Scientist: The target is the iron-only hydrogenase system regulator from Clostridia, possibly just one domain of it: MARDIRVVGILVEKRAVHGPEVQEVLTRFGSRILMRCGIPDPGRERGIITLAMQAEEKEYRGLEEDLERIDGVTVKGLCLGESLG

The starting nanobody, numbered sequentially along its chain, is: DVQLVESGGGLVQPGGSLRLSCAASGRTVSKLVLGWFRQAPGKEREFVVAITSRGETKDAVSLEGRFTISRDNAKNTVYLQINSLRPEDTAVYYCASLSGEGFYGRVTTESVYYWGQGTLVTVSS

Predicted structure:
Amino acid sequence: MARDIRVVGILVEKRAVHGPEVQEVLTRFGSRILMRCGIPDPGRERGIITLAMQAEEKEYRGLEEDLERIDGVTVKGLCLGESLG
Amino acid sequence: DVQLVESGGGLVQPGGSLRLSCAASGRTVSKLVLGWFRQAPGKEREFVVAITSRGETKDAVSLEGRFTISRDNAKNTVYLQINSLRPEDTAVYYCASLSGEGFYGRVTTESVYYWGQGTLVTVSS
């Protein structure tokens, strides 16, 4: 099916503890990620990661499932580009 | 970490039914993709069925729908209902936690984060 452009926000609580596992997941989806940008919390307790992806819905769902199983991780995504019919 | 404990295996007659249970404990177990694999004597482990925390299911095409998975989130337990049992269903059945990538793509044993110890199902007259 069509690979849509998606923006994904990831909030990582306790970034020092959970950040490495988040990065491992992102590496497995690397072929679908066009850009990622991370900003650590000033106190380094939390981190925010923003992705631009080109991915089918099921590929995004797989990423979402793999990230959300990590304690303290919240994922929100939205599709910017529509499939052409 | 996550622990998966299977129960319910045993000896059953052809044509019968059996329900297996898998209790999950550990971190974030309510968010896991849980499912079942099986390994018949002399064969490799093969995927049977899985369910996401949101209730979406996936089963192996070769099993023709005789295997049904359900989930009780309050108990962090998944159940495998096996109907119309045949001798070729004889196997060790393993509970597993799957990656989201595997569930929405091709499920292999490399898709598994955590395995249970397995429970033996024997179908014999």

Colleague: All the structures and outcomes here are computed predictions, untested by experiment.

Scientist: The first candidate combines R54Y and Y104W. The binder's Arg54, in CDR2, forms salt bridges with target Glu65 and Glu68, and its Tyr104, in CDR3, rests against target Lys58, Arg61 and Gly62. What happens?

Colleague: Predicted affinity falls, and no reliable pose emerges. Losing the positive charge beside those glutamates could be responsible, as could tryptophan's extra bulk. The starting design remains the parent.

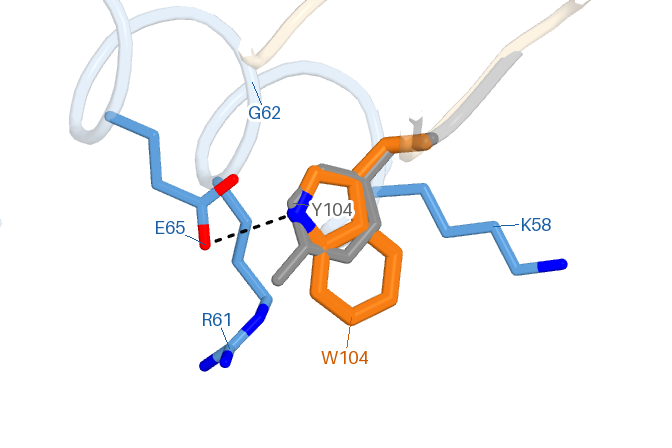
Y104W near target Lys58, Arg61, Gly62 and Glu65, with the old side chain gray, the new one orange and target residues blue. Throughout, dashed lines are the polar contacts of just the one model drawn; some don't hold up in repeat predictions, and the text doesn't count them.

Scientist: What about R54K, at that same salt-bridging arginine, with Y114D in CDR3, where the tyrosine only grazes target Arg69?

Colleague: This candidate is expected to be a stronger binder and becomes the parent. Lys54 pairs with target Glu64 as well as Glu65 and Glu68, Asp114 forms a salt bridge with target Arg69, and the binder's Leu32 now packs against that arginine. Better charge matching is a plausible reason, though neither mutation can be credited alone.

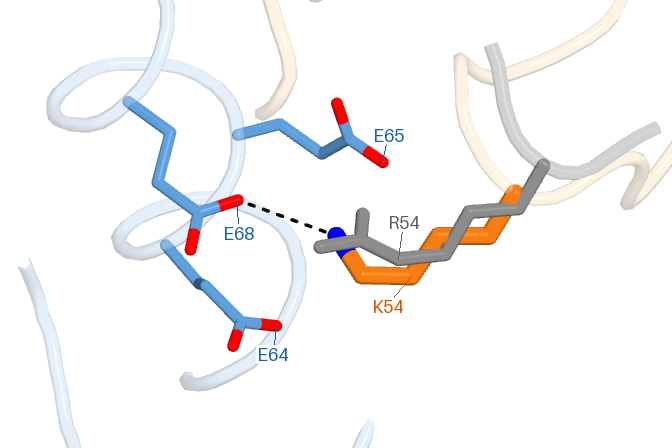
R54K beside target Glu64, Glu65 and Glu68.

Scientist: K54Y replaces that lysine among the glutamates, and S99K changes a CDR3 serine that brushes target Asp66. How do they fare?

Colleague: The modelled interface deteriorates. Tyr54 lies against target Glu65 and hydrogen-bonds to Glu68 but cannot form salt bridges, while Lys99 puts a positive charge near target Arg28. Both lost attraction and added repulsion may contribute.

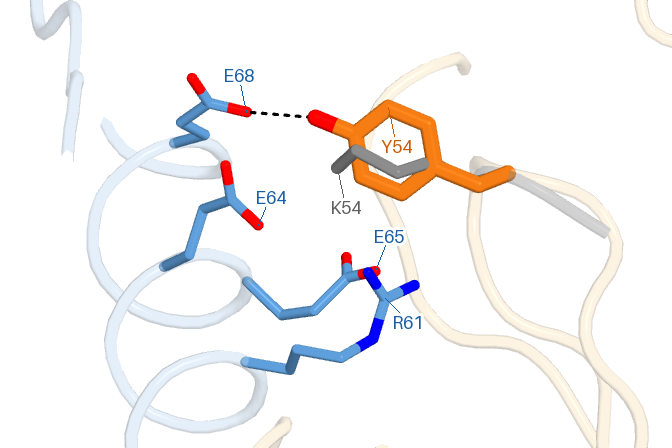
K54Y with target Arg61, Glu64, Glu65 and Glu68.

Scientist: Take Y104Q with Y113K. Tyr104 covers target Lys58, Arg61 and Gly62, while Tyr113, also in CDR3, hydrogen-bonds to target Arg28 and Asp66 and leans on Arg69.

Colleague: Predicted affinity falls sharply, with no dependable pose. Both rings are gone, and the new lysine would sit near the target's arginines, so poorer packing and repulsion are both possible.

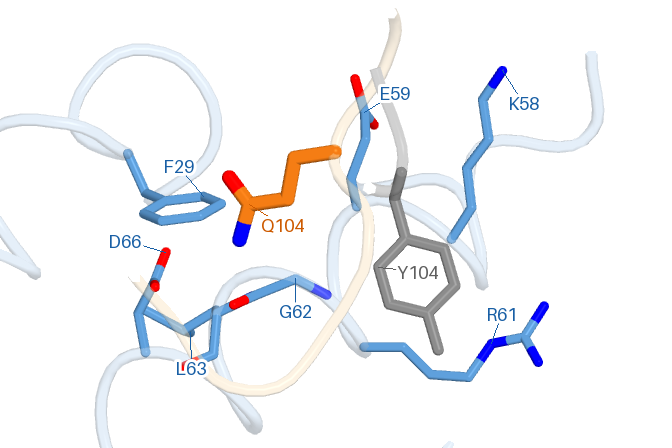
Y104Q laid onto the parent's pose, near target Phe29, Lys58, Arg61 and Gly62.

Scientist: And S99I with E101S? Ser99 has just its light contact with target Asp66. Glu101, in CDR3, forms a salt bridge with target Arg28, packs against Phe29 and hydrogen-bonds through its backbone to Asp66, whose negative charge lies close to its own.

Colleague: The pair is expected to reduce affinity. Ser101 keeps the Phe29 and backbone contacts but loses the salt bridge, and Ile99 only skims target Arg28 and Asp66. The binder's Tyr113 also loses its hydrogen bond to Asp66, so the cost may come from disturbing the surrounding loop.

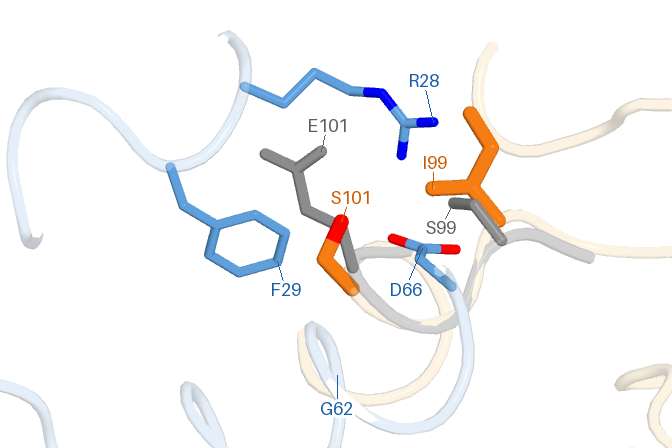
E101S and S99I near target Arg28, Phe29, Gly62 and Asp66.

Scientist: Suppose S99I, at the serine beside target Asp66, comes with Y113H, at the tyrosine contacting target Arg28, Asp66 and Arg69.

Colleague: That is expected to be a much weaker binder, and its placement is uncertain. Ile99 allowed a pose in the previous candidate, which casts suspicion on histidine or the combination. The shorter side chain may not reach tyrosine's hydrogen-bond partners.

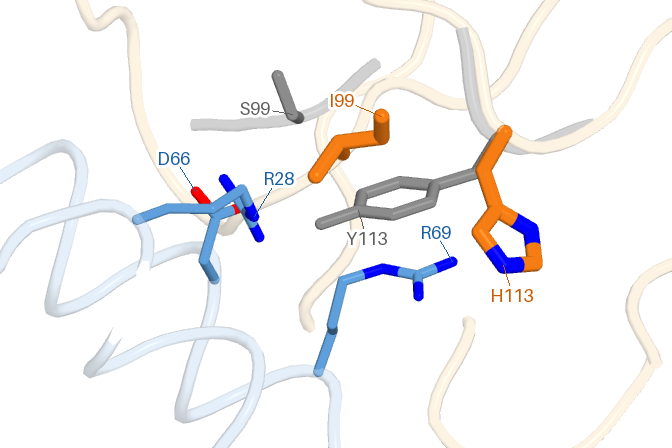
Y113H and S99I laid onto the parent's pose, with target Arg28, Asp66 and Arg69.

Scientist: How about T28K and E101G? The binder's Thr28, in CDR1, hydrogen-bonds to the backbone of target Arg69 and packs against Arg69 and Asp71. Glu101 contacts target Arg28, Phe29 and Asp66.

Colleague: Predicted affinity is about the same, so the parent stays. Lys28 finds no lasting partner, and Gly101 keeps only the backbone bond to target Asp66. Meanwhile the binder's Ser53 gains a backbone hydrogen bond with target Glu65, and its Tyr113 packs against target Arg28. These gains, and the removal of a negative charge near Asp66, may offset the losses. The Glu101 salt bridge seems dispensable here.

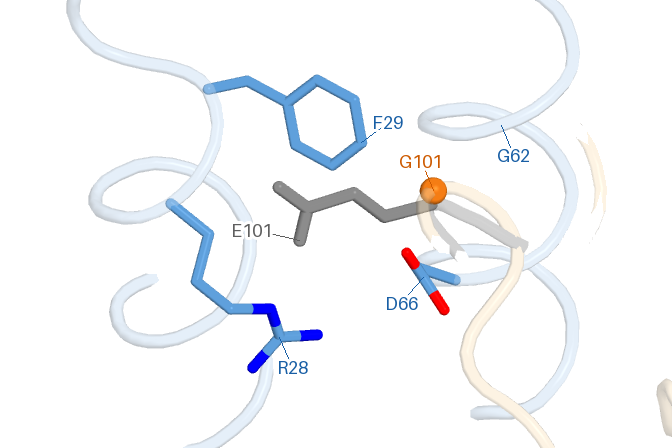
E101G with target Arg28, Phe29, Gly62 and Asp66.

Scientist: V33A shortens a CDR1 valine resting on target Glu65, and Y113P replaces the tyrosine spanning target Arg28, Asp66 and Arg69. What is the result?

Colleague: The candidate underperforms badly in silico and has no convincing pose. Proline lacks tyrosine's hydroxyl and constrains the backbone, while alanine offers less packing surface. Either could matter.

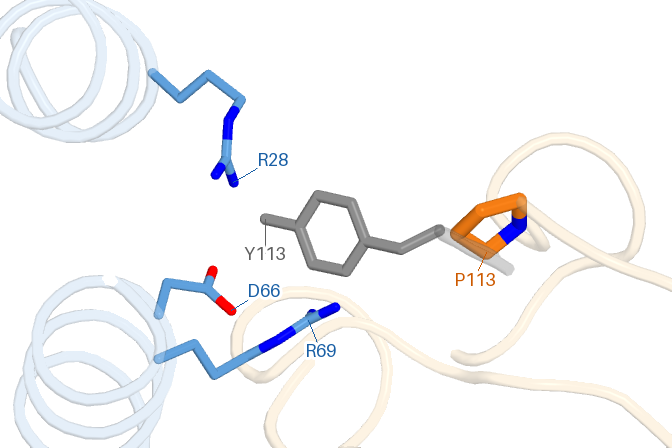
Y113P near target Arg28, Asp66 and Arg69.

Scientist: Now G100S with Y104I. Gly100, in CDR3, makes a backbone hydrogen bond to target Asp66, and Tyr104 sits over target Lys58, Arg61 and Gly62.

Colleague: The modelled interface deteriorates severely, leaving no trustworthy pose. Glycine may let the loop approach the target helix more closely than serine can, and branched isoleucine may fit poorly where a flat ring lay.

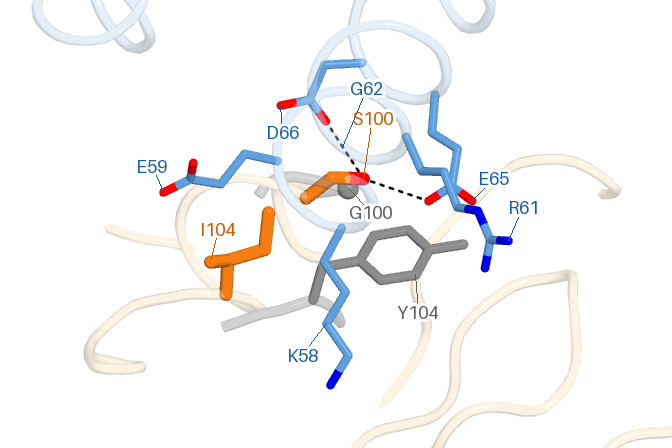
G100S and Y104I with target Lys58, Arg61, Gly62 and Asp66.

Scientist: What if Y104M changes that same ring, alongside K31R in CDR1, where the lysine lightly touches target Glu65, Glu68 and Arg69?

Colleague: Predicted affinity drops steeply, and the binder has no settled placement. K31R preserves the charge, so I suspect flexible methionine is a poor substitute for the ring, but that is an inference.

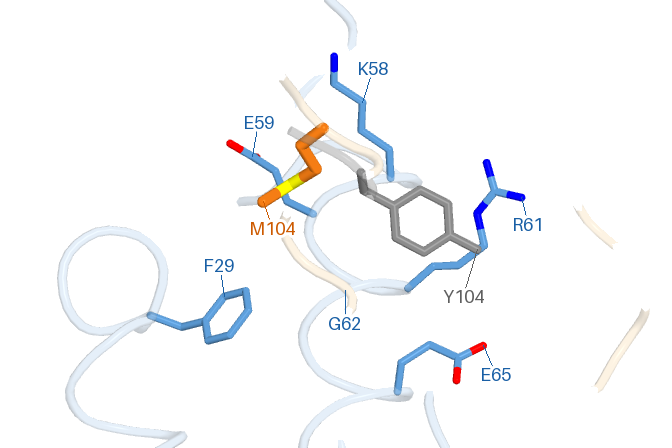
Y104M laid onto the parent's pose, near target Phe29, Lys58, Arg61 and Gly62.

Scientist: Then there are V29I and T52S. Val29, in CDR1, has no consistent target contact, and Thr52, in CDR2, just grazes target Glu65.

Colleague: Predicted affinity rises, and this candidate becomes the parent. Ile29 still has no steady partner, and Ser52 still only grazes Glu65. The binder's Ser53 gains a backbone hydrogen bond with that glutamate, while its Thr28 loses contact with target Arg69 and Asp71. The loops may settle differently, but the contacts don't clearly explain the gain.

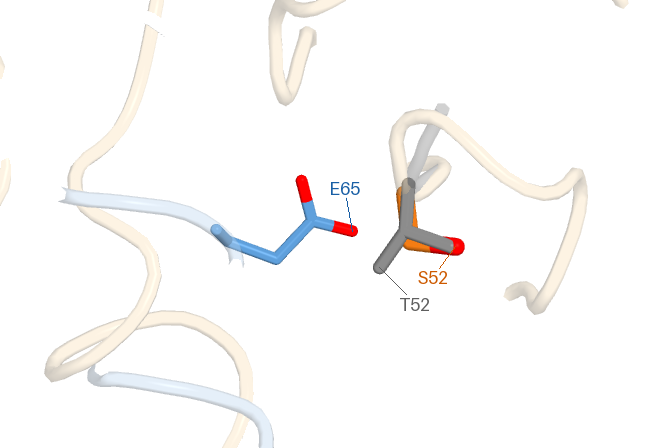
T52S beside target Glu65.

Scientist: From that parent, what do S97E and G100I do? Ser97, in CDR3, is marginally in contact with target Arg69, and Gly100 has its backbone bond to target Asp66.

Colleague: They are expected to reduce affinity greatly, and no pose is reliable. Glutamate might in principle pair with Arg69, but isoleucine probably crowds the close approach to Asp66.

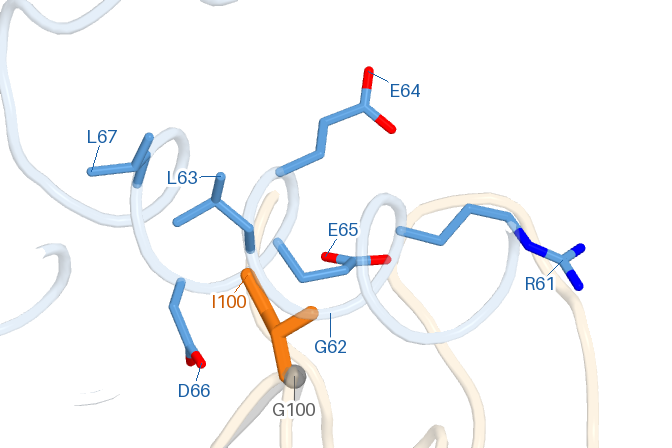
G100I laid onto the parent's pose, near target Gly62, Glu65 and Asp66.

Scientist: Consider V33L with Y104V. Val33 packs against target Glu65, and Tyr104 against target Lys58, Arg61 and Gly62.

Colleague: This is expected to be a far weaker binder, without a well-defined pose. Valine may be too short to cover the ring's patch, and leucine may be too long at binder position 33.

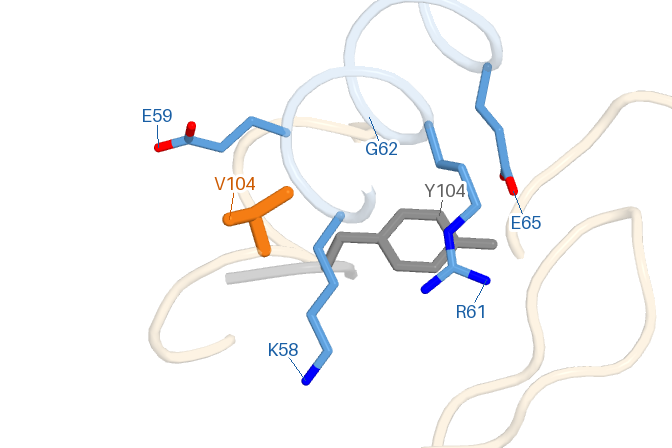
Y104V with target Lys58, Arg61, Gly62 and Glu65.

Scientist: And V33T with G100S, changing the valine on target Glu65 and the glycine bonded to target Asp66?

Colleague: In silico it underperforms by a wide margin, and the pose is unresolved. Threonine keeps valine's shape but adds polarity. Serine at binder position 100 is a suspect again, although it isn't isolated.

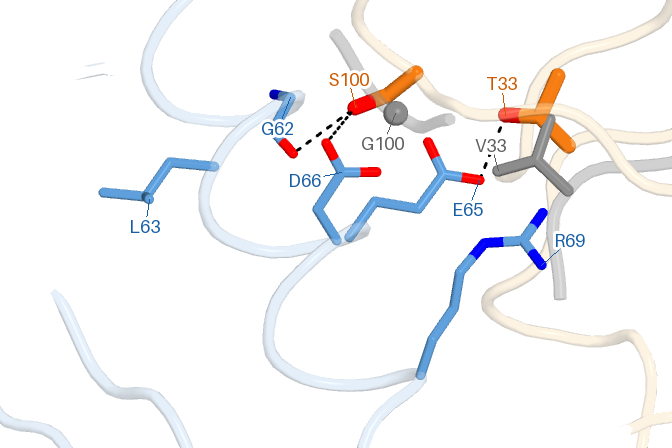
G100S and V33T near target Gly62, Glu65, Asp66 and Arg69.

Scientist: What about G100S, at that backbone contact with target Asp66, paired with D114N? In this parent, Asp114 only brushes target Arg69.

Colleague: Again predicted affinity falls a long way, with no credible pose. Asparagine removes a charge near Arg69, but G100S has now fared similarly with different companions. That suggests even a small side chain is unwelcome there.

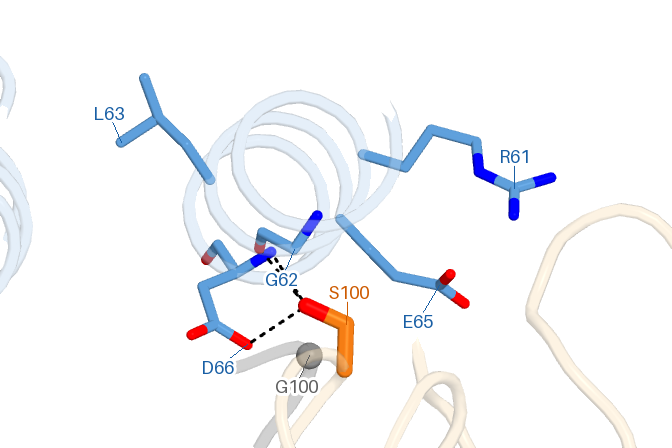
G100S near target Gly62, Glu65 and Asp66.

Scientist: E101Y replaces the glutamate contacting target Arg28, Phe29 and Asp66, and Y104L replaces the ring over target Lys58, Arg61 and Gly62. How does that go?

Colleague: The modelled interface deteriorates, though a pose survives. Tyr101 packs against target Arg28 and Phe29, keeping the backbone bond but not the salt bridge. Leu104 contacts target Phe29, Lys58 and Glu59. The binder's Lys31 gains a salt bridge with target Glu68, while its Ser53 and Lys54 pack against target Glu65 and Arg61, respectively. These additions may not make up for the ring's fit over Gly62.

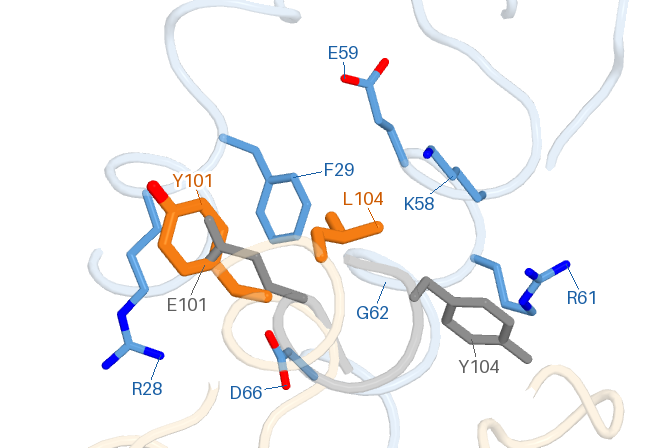
E101Y and Y104L with target Arg28, Phe29, Lys58, Glu59 and Asp66.

Scientist: How do L32F and S97T compare? Leu32, in CDR1, lies against target Arg69, which Ser97 only skims.

Colleague: Predicted affinity is essentially unchanged, and the parent is kept. Phe32 and Thr97 make much the same contacts as before, and the binder's Arg27 no longer sits close to the like charge of target Arg69. This area seems to tolerate somewhat larger side chains without rewarding them.

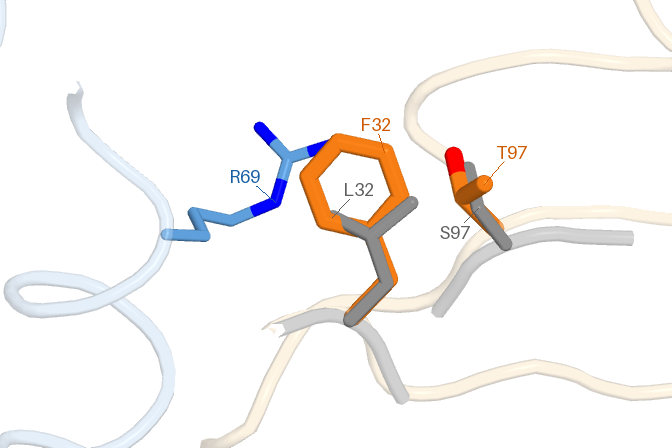
L32F and S97T beside target Arg69.

Scientist: What of E56D and Y113A? Glu56, in CDR2, forms a salt bridge with target Arg61, and Tyr113 engages target Arg28, Asp66 and Arg69.

Colleague: The candidate underperforms in silico. Asp56 has no steady contact, probably because it is too short. Ala113 loses the hydrogen bonds and only grazes target Arg69, though the binder's Leu98 gains a backbone hydrogen bond with that arginine. A pose therefore remains possible without the tyrosine, but either loss could explain the decline.

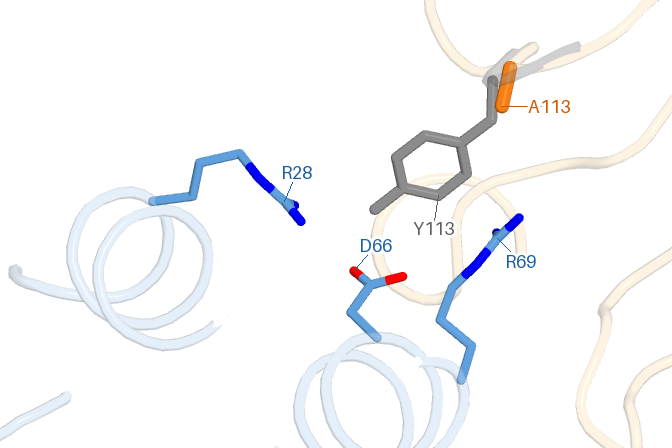
Y113A near target Arg28, Asp66 and Arg69.

Scientist: Which design is best overall?

Colleague: The parent carrying R54K, Y114D, V29I and T52S. It far outperforms the starting design in silico, with moderate confidence in its modelled interface. Its sequence is: DVQLVESGGGLVQPGGSLRLSCAASGRTISKLVLGWFRQAPGKEREFVVAISSKGETKDAVSLEGRFTISRDNAKNTVYLQINSLRPEDTAVYYCASLSGEGFYGRVTTESVYDWGQGTLVTVSS

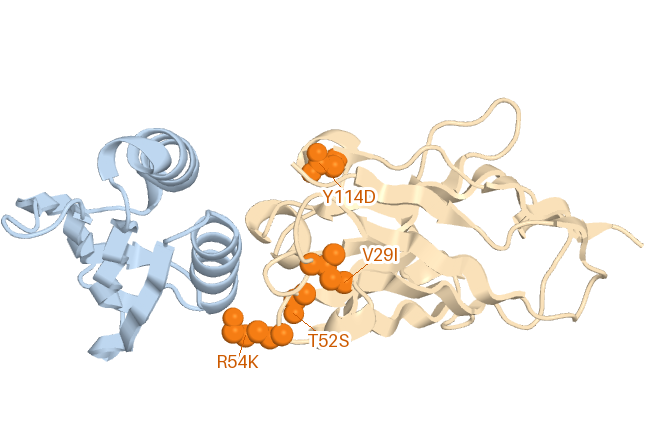
The whole final complex, with the target pale blue, the binder pale orange and side chains that differ from the start as orange spheres.

Scientist: So what does this target want from a binder?

Colleague: The predictions favor a close CDR3 fit against its helices. That means glycine at binder position 100, its backbone bonded to target Asp66, tyrosine at 104 over target Lys58, Arg61 and Gly62, and tyrosine at 113 reaching target Arg28, Asp66 and Arg69. Position 101 keeps its backbone bond with varied side chains, though no replacement for glutamate came with a gain.

Around that core, they favor matched charges on the binder: Lys54 near target Glu68, Glu56 reaching target Arg61, and possibly Asp114 near target Arg69. The binder's Val33 and Ser53 meet target Glu65, and leucine or phenylalanine at binder position 32 covers target Arg69. Ile29 and Ser52 are worth keeping together, though their role is unclear.

Since mutations always came in pairs, individual roles remain inferences. Still, the predictions argue against adding a side chain at binder position 100, replacing Tyr104, Tyr113 or Val33, losing the positive charge at 54, or placing another positive charge beside target Arg28.